The target is an RNA 2',3'-cyclic phosphodiesterase from Methylococcaceae, and the binder is a helical miniprotein of 84 residues. All structures and binding effects here come from computation, not experiment.

Target sequence: MKRLFFAIWPDECTRQQCVKIANAVVPEQAHSVQAANIHVTLLFLGNIDPDKEERFKQALAAVQAPRMTLCFDKLSFWKKPGILCLTTTNPSPEIESFVEVLSKLARGLGIPIDERPFKPHVTLAKKVKNQVSLGFDPIIWHSSSFSLVESCQVSSGIVYRTVGEWKANKA

Starting design: SEFRERLRRFLAARDDPELRERLLEEDPQGAQEFDVLFAIADDDPEYREEIEELLERALEGDEDAERELREWIREYRRADAYLQ

The binder sits mainly on helix 5 and its tail. Its Glu68, Glu71, Trp72, Glu75 and Tyr76 gather around target Lys80, while its Ala79 nestles against target Trp78, Pro81 and Ile83. In the tail, Tyr82 and Leu83 rest on target Phe44. Each candidate modifies the best design so far, the incumbent, and substitutions always refer to the binder.

What does L24W/R78K/Y82K do, given that Leu24 grazes target Met1 and Asn47, Arg78 lies against target Trp78, Arg116 and Lys119, and Tyr82 covers target Phe44?

Result: Predicted binding is far weaker, with no reliable pose. Losing the aromatic contact with Phe44 may matter, but the three effects cannot be separated.

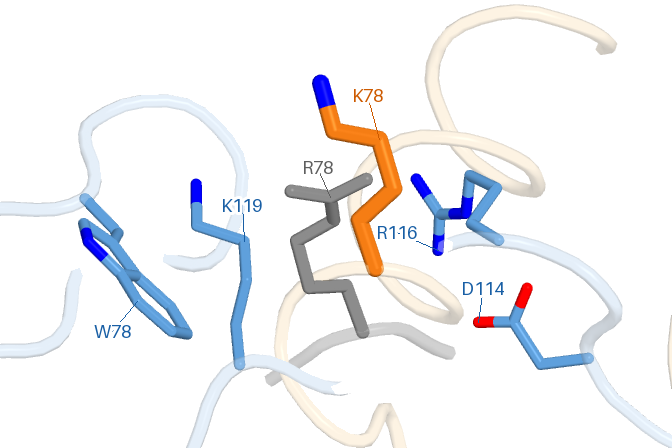
R78K overlaid on the earlier pose near target Trp78, Arg116 and Lys119, with old side chains gray, new ones orange and target residues blue. These views use one predicted model apiece and draw its polar contacts as dashes; the text goes by what most predictions agree on, which may be fewer bonds.

Pro28 has no steady partner, Tyr76 contacts target Lys80 and Pro81, and Ala79 hydrogen-bonds through its backbone to target His121. How does P28I/Y76H/A79K fare?

Result: It is predicted to destabilize the complex greatly, and its placement is uncertain. A long, charged lysine plausibly suits alanine's nonpolar niche poorly.

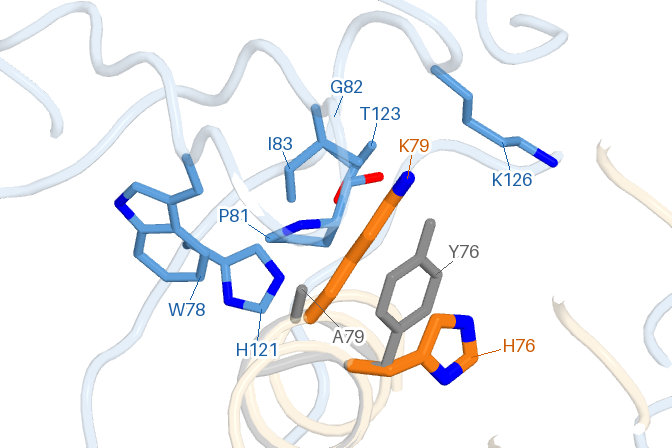
A79K and Y76H overlaid on the earlier pose near target Trp78, Pro81, Ile83 and His121.

What about Q32P/E68R/L83I? Gln32 brushes target Phe44, Gly46 and Asn47, Glu68 forms a salt bridge with target Lys80, and Leu83 rests on target Phe5 and Phe44.

Result: This is expected to be a weaker binder. Ile83 keeps leucine's contacts and Pro32 meets target Asn47, but the salt bridge disappears. That loss, or proline straining helix 3, could be responsible.

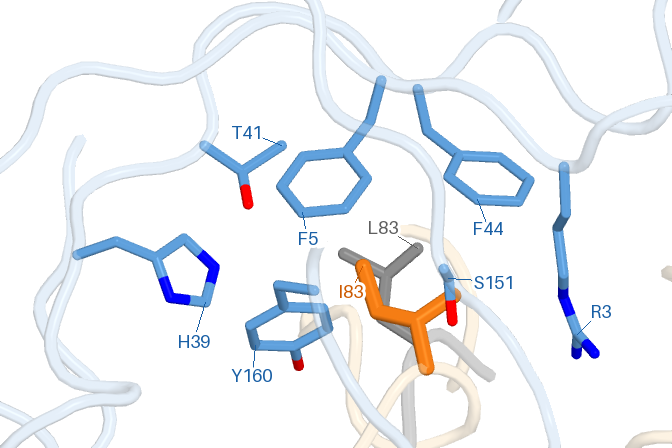
L83I beside target Phe5, Phe44 and Tyr160.

Gln29 touches target Pro112, Tyr76 target Pro81, and Arg78 target Trp78. Does Q29D/Y76R/R78S help or hurt?

Result: It is predicted to diminish binding, and no dependable pose emerges. Removing an aromatic ring and shortening two other side chains probably sacrifices packing.

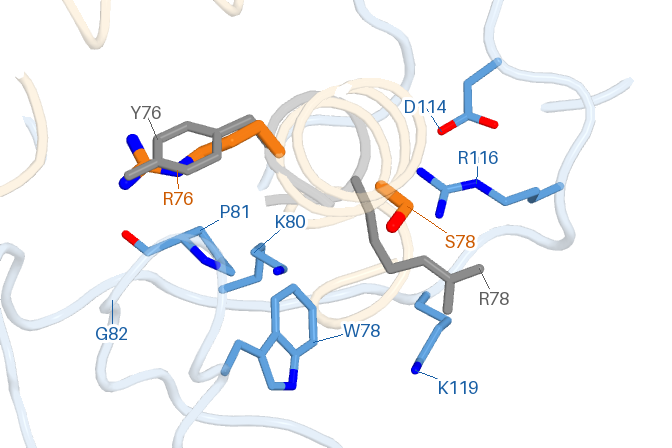
Y76R and R78S overlaid on the earlier pose near target Trp78, Lys80, Pro81 and Arg116.

In helix 2, Leu24 only skims target Met1 and Asn47, and Glu25 has no lasting contact. What follows from L24Q/E25R?

Result: Predicted binding is stronger, making this the incumbent. Gln24 settles against Met1, and the binder's Asp43 gains a backbone hydrogen bond to target Lys127. Arg25 finds no partner, so any contribution from it is presumably indirect.

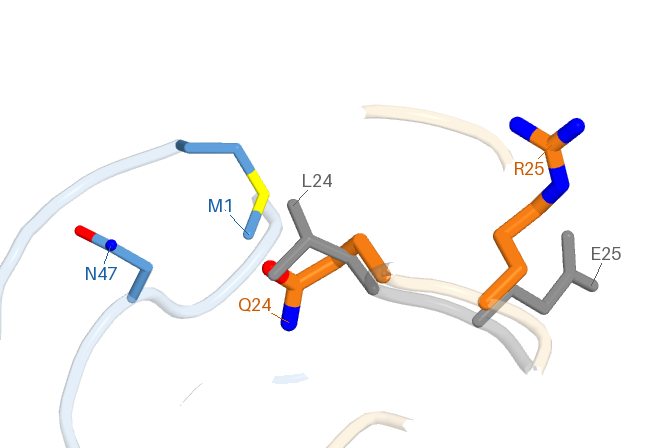
L24Q and E25R with target Met1 and Asn47.

How does D44S/D80Y compare, when Asp44 hardly reaches target Lys127 and Asp80 now just grazes target Phe44?

Result: The candidate is expected to bind more weakly and cannot be placed with confidence. Removing two acids may be unfavorable against a surface rich in lysine and arginine.

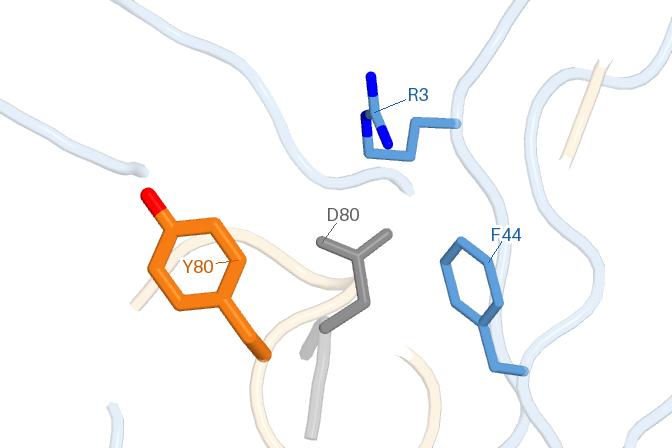
D80Y near target Arg3 and Phe44.

Asp44 skims target Lys127, Trp72 leans on target Lys80, and Arg78 sits by target Trp78 and Arg116 while hydrogen-bonding to the backbone of target Pro117. What happens with D44M/W72E/R78E?

Result: Predicted binding is much weaker, and the pose is unresolved. Glutamates might seem apt beside positive residues, but perhaps cannot replace the packing of tryptophan and arginine.

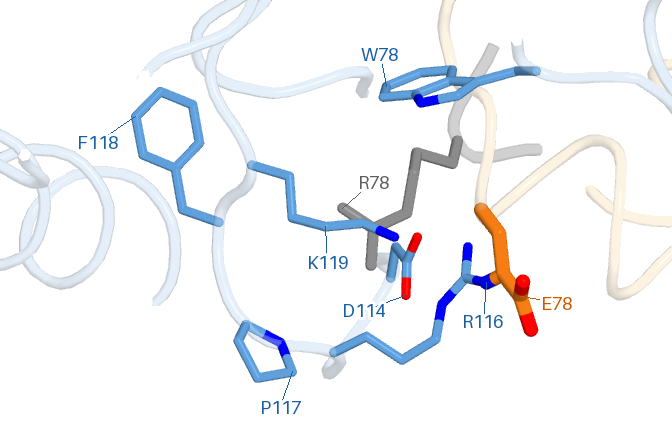
R78E near target Trp78, Arg116, Pro117 and Lys119.

What is the effect of P28Q/D43W/Q84L? Pro28 now rests on target Pro112, Asp43 has its backbone bond to target Lys127, and Gln84 lightly touches target Lys126 and Tyr160.

Result: The substitutions are predicted to destabilize the complex severely, leaving no trustworthy pose. Losing the contact between the prolines is one possible cause.

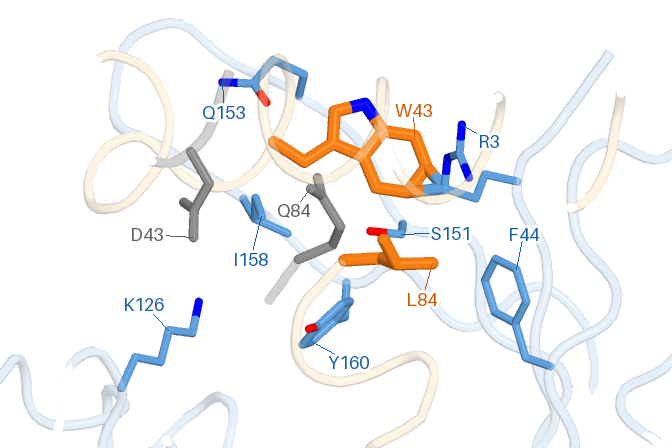
Q84L and D43W, with target residues including Phe44, Lys126 and Tyr160.

Neither Glu21 nor Val36 steadily touches the target. Does E21R/V36I make a difference?

Result: It is predicted to boost binding and becomes the incumbent. Neither new side chain makes a steady contact in this model, so the contacts leave the gain unexplained.

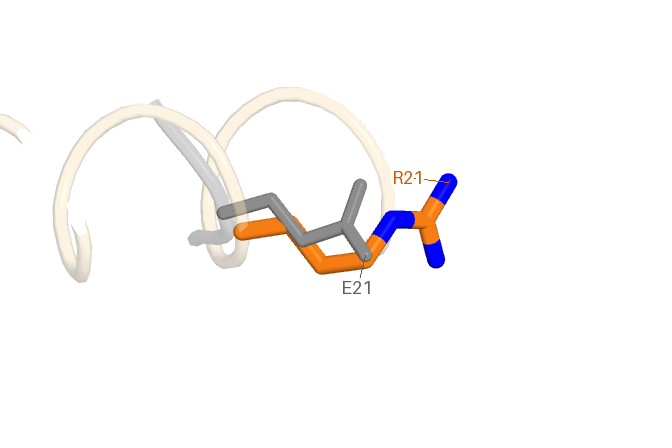
E21R, with no target residue near enough to draw.

Gln29 lies on target Pro112, and Tyr76 spans target Lys80 and Pro81. Where does Q29N/Y76H lead?

Result: This is expected to be a much weaker binder. Asn29 hardly reaches Pro112, and His76 keeps only Pro81. The binder also loses Pro28's packing and Gln32's hydrogen bond at Pro112, plus Asp35's bond to target Asn47. The smaller side chains may be too short to hold both patches.

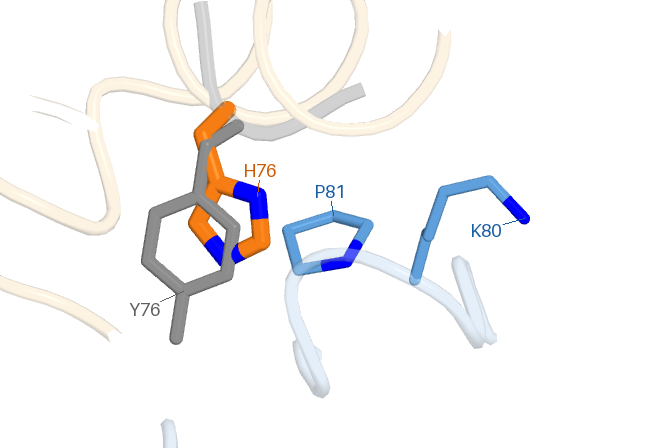
Y76H beside target Lys80 and Pro81.

Gln24 contacts target Met1, and Ala79 fits against target Trp78, Pro81 and Ile83. How are the two rings of Q24F/A79F received?

Result: Predicted binding is far weaker. Both keep the old packing partners, and contacts appear elsewhere, but the backbone bond from position 79 to target His121 gives way to packing. A bulky ring probably keeps the backbone from approaching closely.

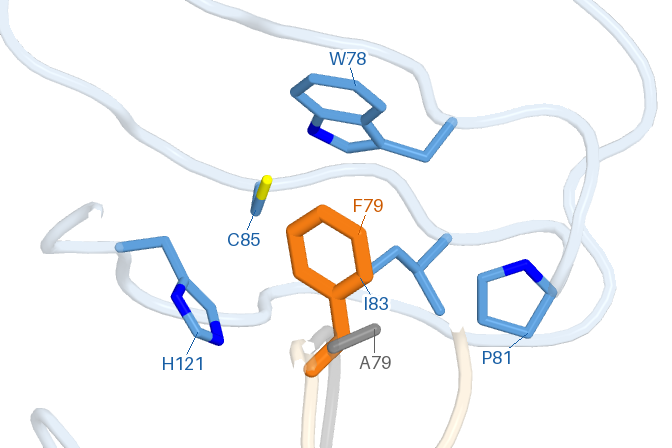
A79F among target Trp78, Pro81, Ile83 and His121.

What comes of W72Y/E75R, where both original residues lie on target Lys80 and Glu75 also forms a salt bridge with target Arg116?

Result: It is predicted to diminish binding sharply. Both new residues touch target Lys80 and Pro81, but the salt bridge is gone and the binder shifts. Despite gains elsewhere, Ala79 loses its three packing partners. The charge reversal is a likely contributor.

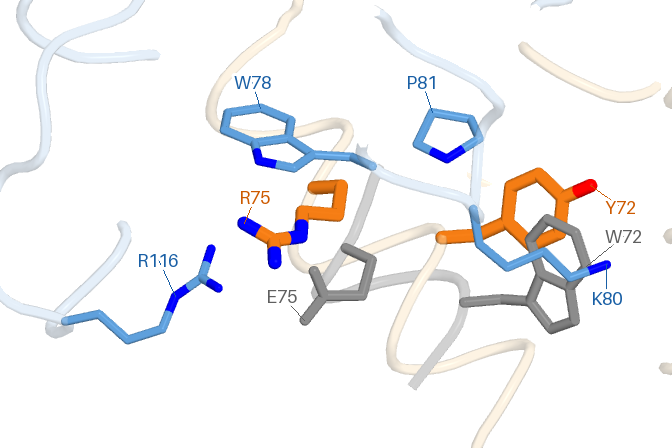
E75R and W72Y near target Trp78, Lys80, Pro81 and Arg116.

Glu71 touches target Lys80, while Arg78 contacts target Trp78 and sits near the like charges of target Arg116 and Lys119. How does E71D/R78Y perform?

Result: Predicted binding is weaker, although Asp71 forms a salt bridge with Lys80 and Tyr78 hydrogen-bonds to target Pro117's backbone. Position 78 loses target Trp78, Ala79 loses target Ile83, and Gln29 loses target Pro112. That packing may outweigh the relief of repulsion.

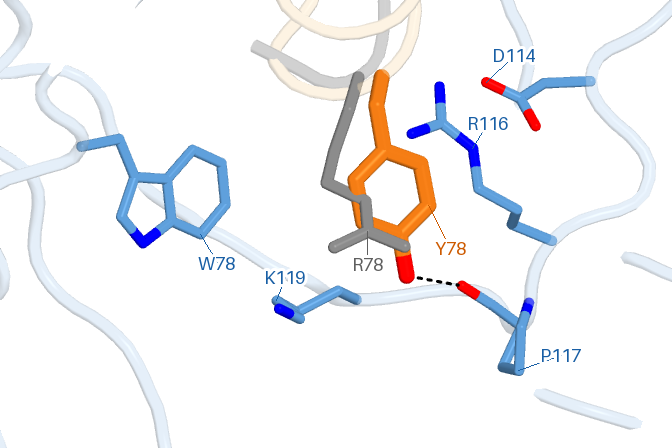
R78Y near target Trp78, Arg116, Pro117 and Lys119.

Arg20 has no regular partner, Gln24 touches target Met1, and Tyr47 brushes the target loop around Lys80. What does R20Y/Q24L/Y47K bring?

Result: It is predicted to stabilize the complex and takes over as incumbent. Tyr20 hydrogen-bonds to target Asn47, the restored Leu24 holds Met1, Lys47 just grazes Lys80, and Gln32 gains packing on target Pro112. The new hydrogen bond is a plausible, unproven source of the gain.

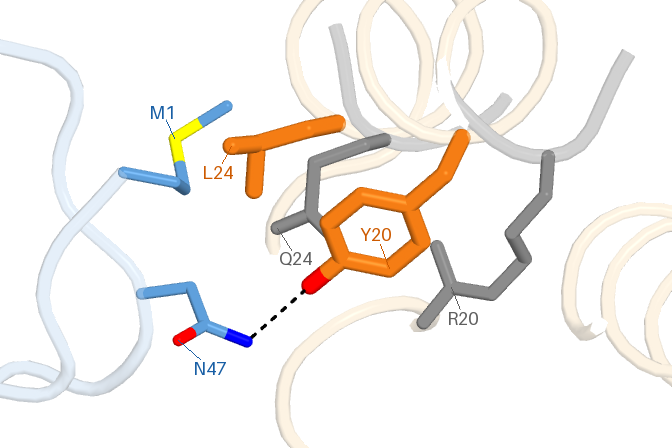
Q24L and R20Y with target Met1 and Asn47.

What of D35S/E46P, given that Asp35 hydrogen-bonds to target Asn47 and Glu46 scarcely meets target Lys129?

Result: A far weaker binder is expected. Ser35 only skims Asn47, Pro46 has no steady contact, and Asp80 loses its packing on target Thr41. Serine may be too short for the bond, and proline may disturb helix 4.

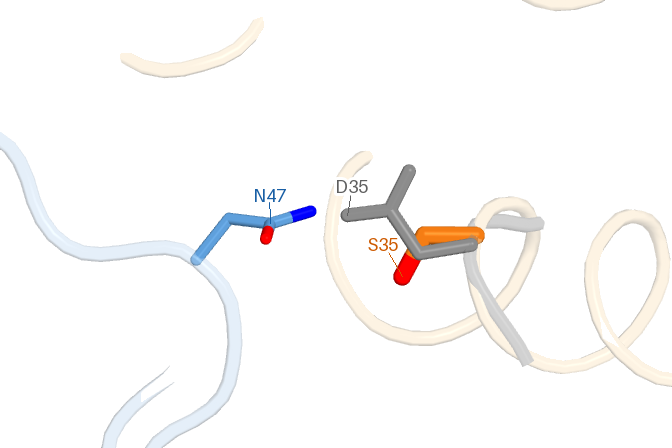
D35S beside target Asn47.

Tyr20 bonds to target Asn47, Glu75 rests on target Lys80, and Ala79 occupies its niche by target Trp78. How does Y20M/E75P/A79V turn out?

Result: Predicted binding is much weaker, with no convincing pose. Methionine lacks tyrosine's hydroxyl, proline can break helix 5, and valine may crowd the niche.

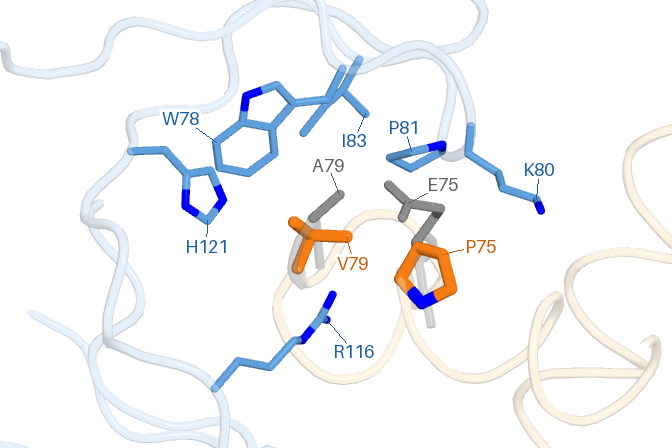
A79V and E75P near target Trp78, Lys80, Pro81 and Ile83.

Arg21 now reaches target Met1, Glu75 contacts target Lys80, and Asp80 hydrogen-bonds to target Thr41. What does R21K/E75R/D80N change?

Result: It is predicted to destabilize the complex strongly, and the pose is uncertain. Added positive charge facing a basic surface is a reasonable suspect.

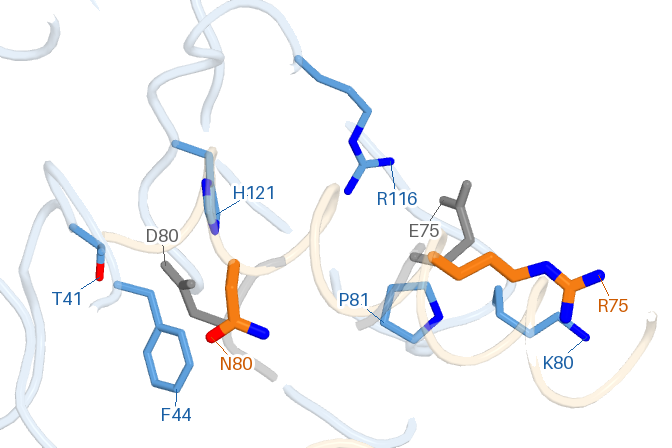
D80N and E75R overlaid on the earlier pose near target Thr41, Lys80 and Arg116.

Arg77 lies against target Asp114, and Ala81's backbone hydrogen-bonds to target Lys126. What is the outcome of R77V/A81Y?

Result: It is predicted to diminish binding greatly. Val77 still touches Asp114, without a complementary charge, and Tyr81 trades the bond for packing on Lys126. Contacts form elsewhere, but Leu83 loses target Arg3 and Gln84 loses its packing on Lys126, suggesting a displaced tail.

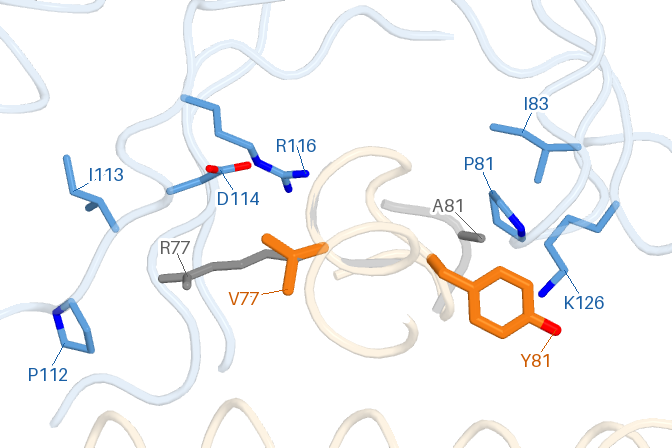
R77V and A81Y near target Asp114 and Lys126.

The best design is the R20Y/Q24L/Y47K candidate, which differs from the start by R20Y/E21R/E25R/V36I/Y47K. It is expected to be a much stronger binder, and its interface is modelled with confidence.

Final design: SEFRERLRRFLAARDDPELYRRLLREDPQGAQEFDILFAIADDDPEKREEIEELLERALEGDEDAERELREWIREYRRADAYLQ

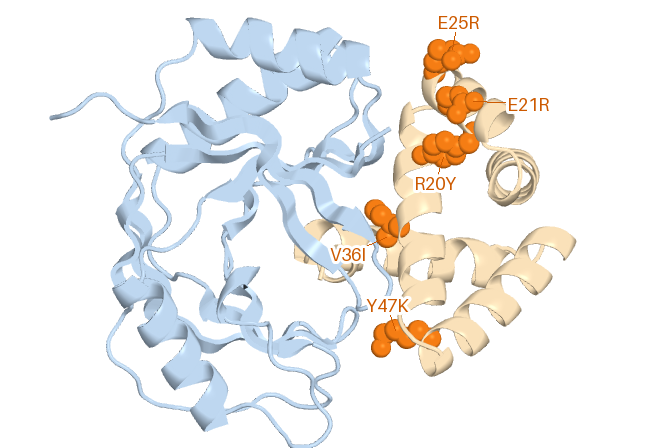
The final complex, with the target pale blue, the binder pale orange and side chains that differ from the start as orange spheres.

The predictions favor preserving helix 5 and the tail, though grouped substitutions make individual preferences tentative. They favor large aromatics at binder positions 72 and 76 against target Lys80 and Pro81, glutamate at 75, and arginines at 77 and 78 against target Asp114 and Trp78 respectively. Small alanines at 79 and 81 appear to allow backbone bonds to target His121 and Lys126, while Asp80 bonds to target Thr41 and Tyr82 and Leu83 cover target Phe44.

The predicted gains come from outside this core, where the binder's Tyr20 and Asp35 hydrogen-bond to target Asn47, Arg21 and Leu24 meet target Met1, and Pro28, Gln29 and Gln32 surround target Pro112. The predictions disfavor bulk at 79 or 81, positive charge at 75, new prolines in helices, and shortening side chains that reach Pro112 or Asn47.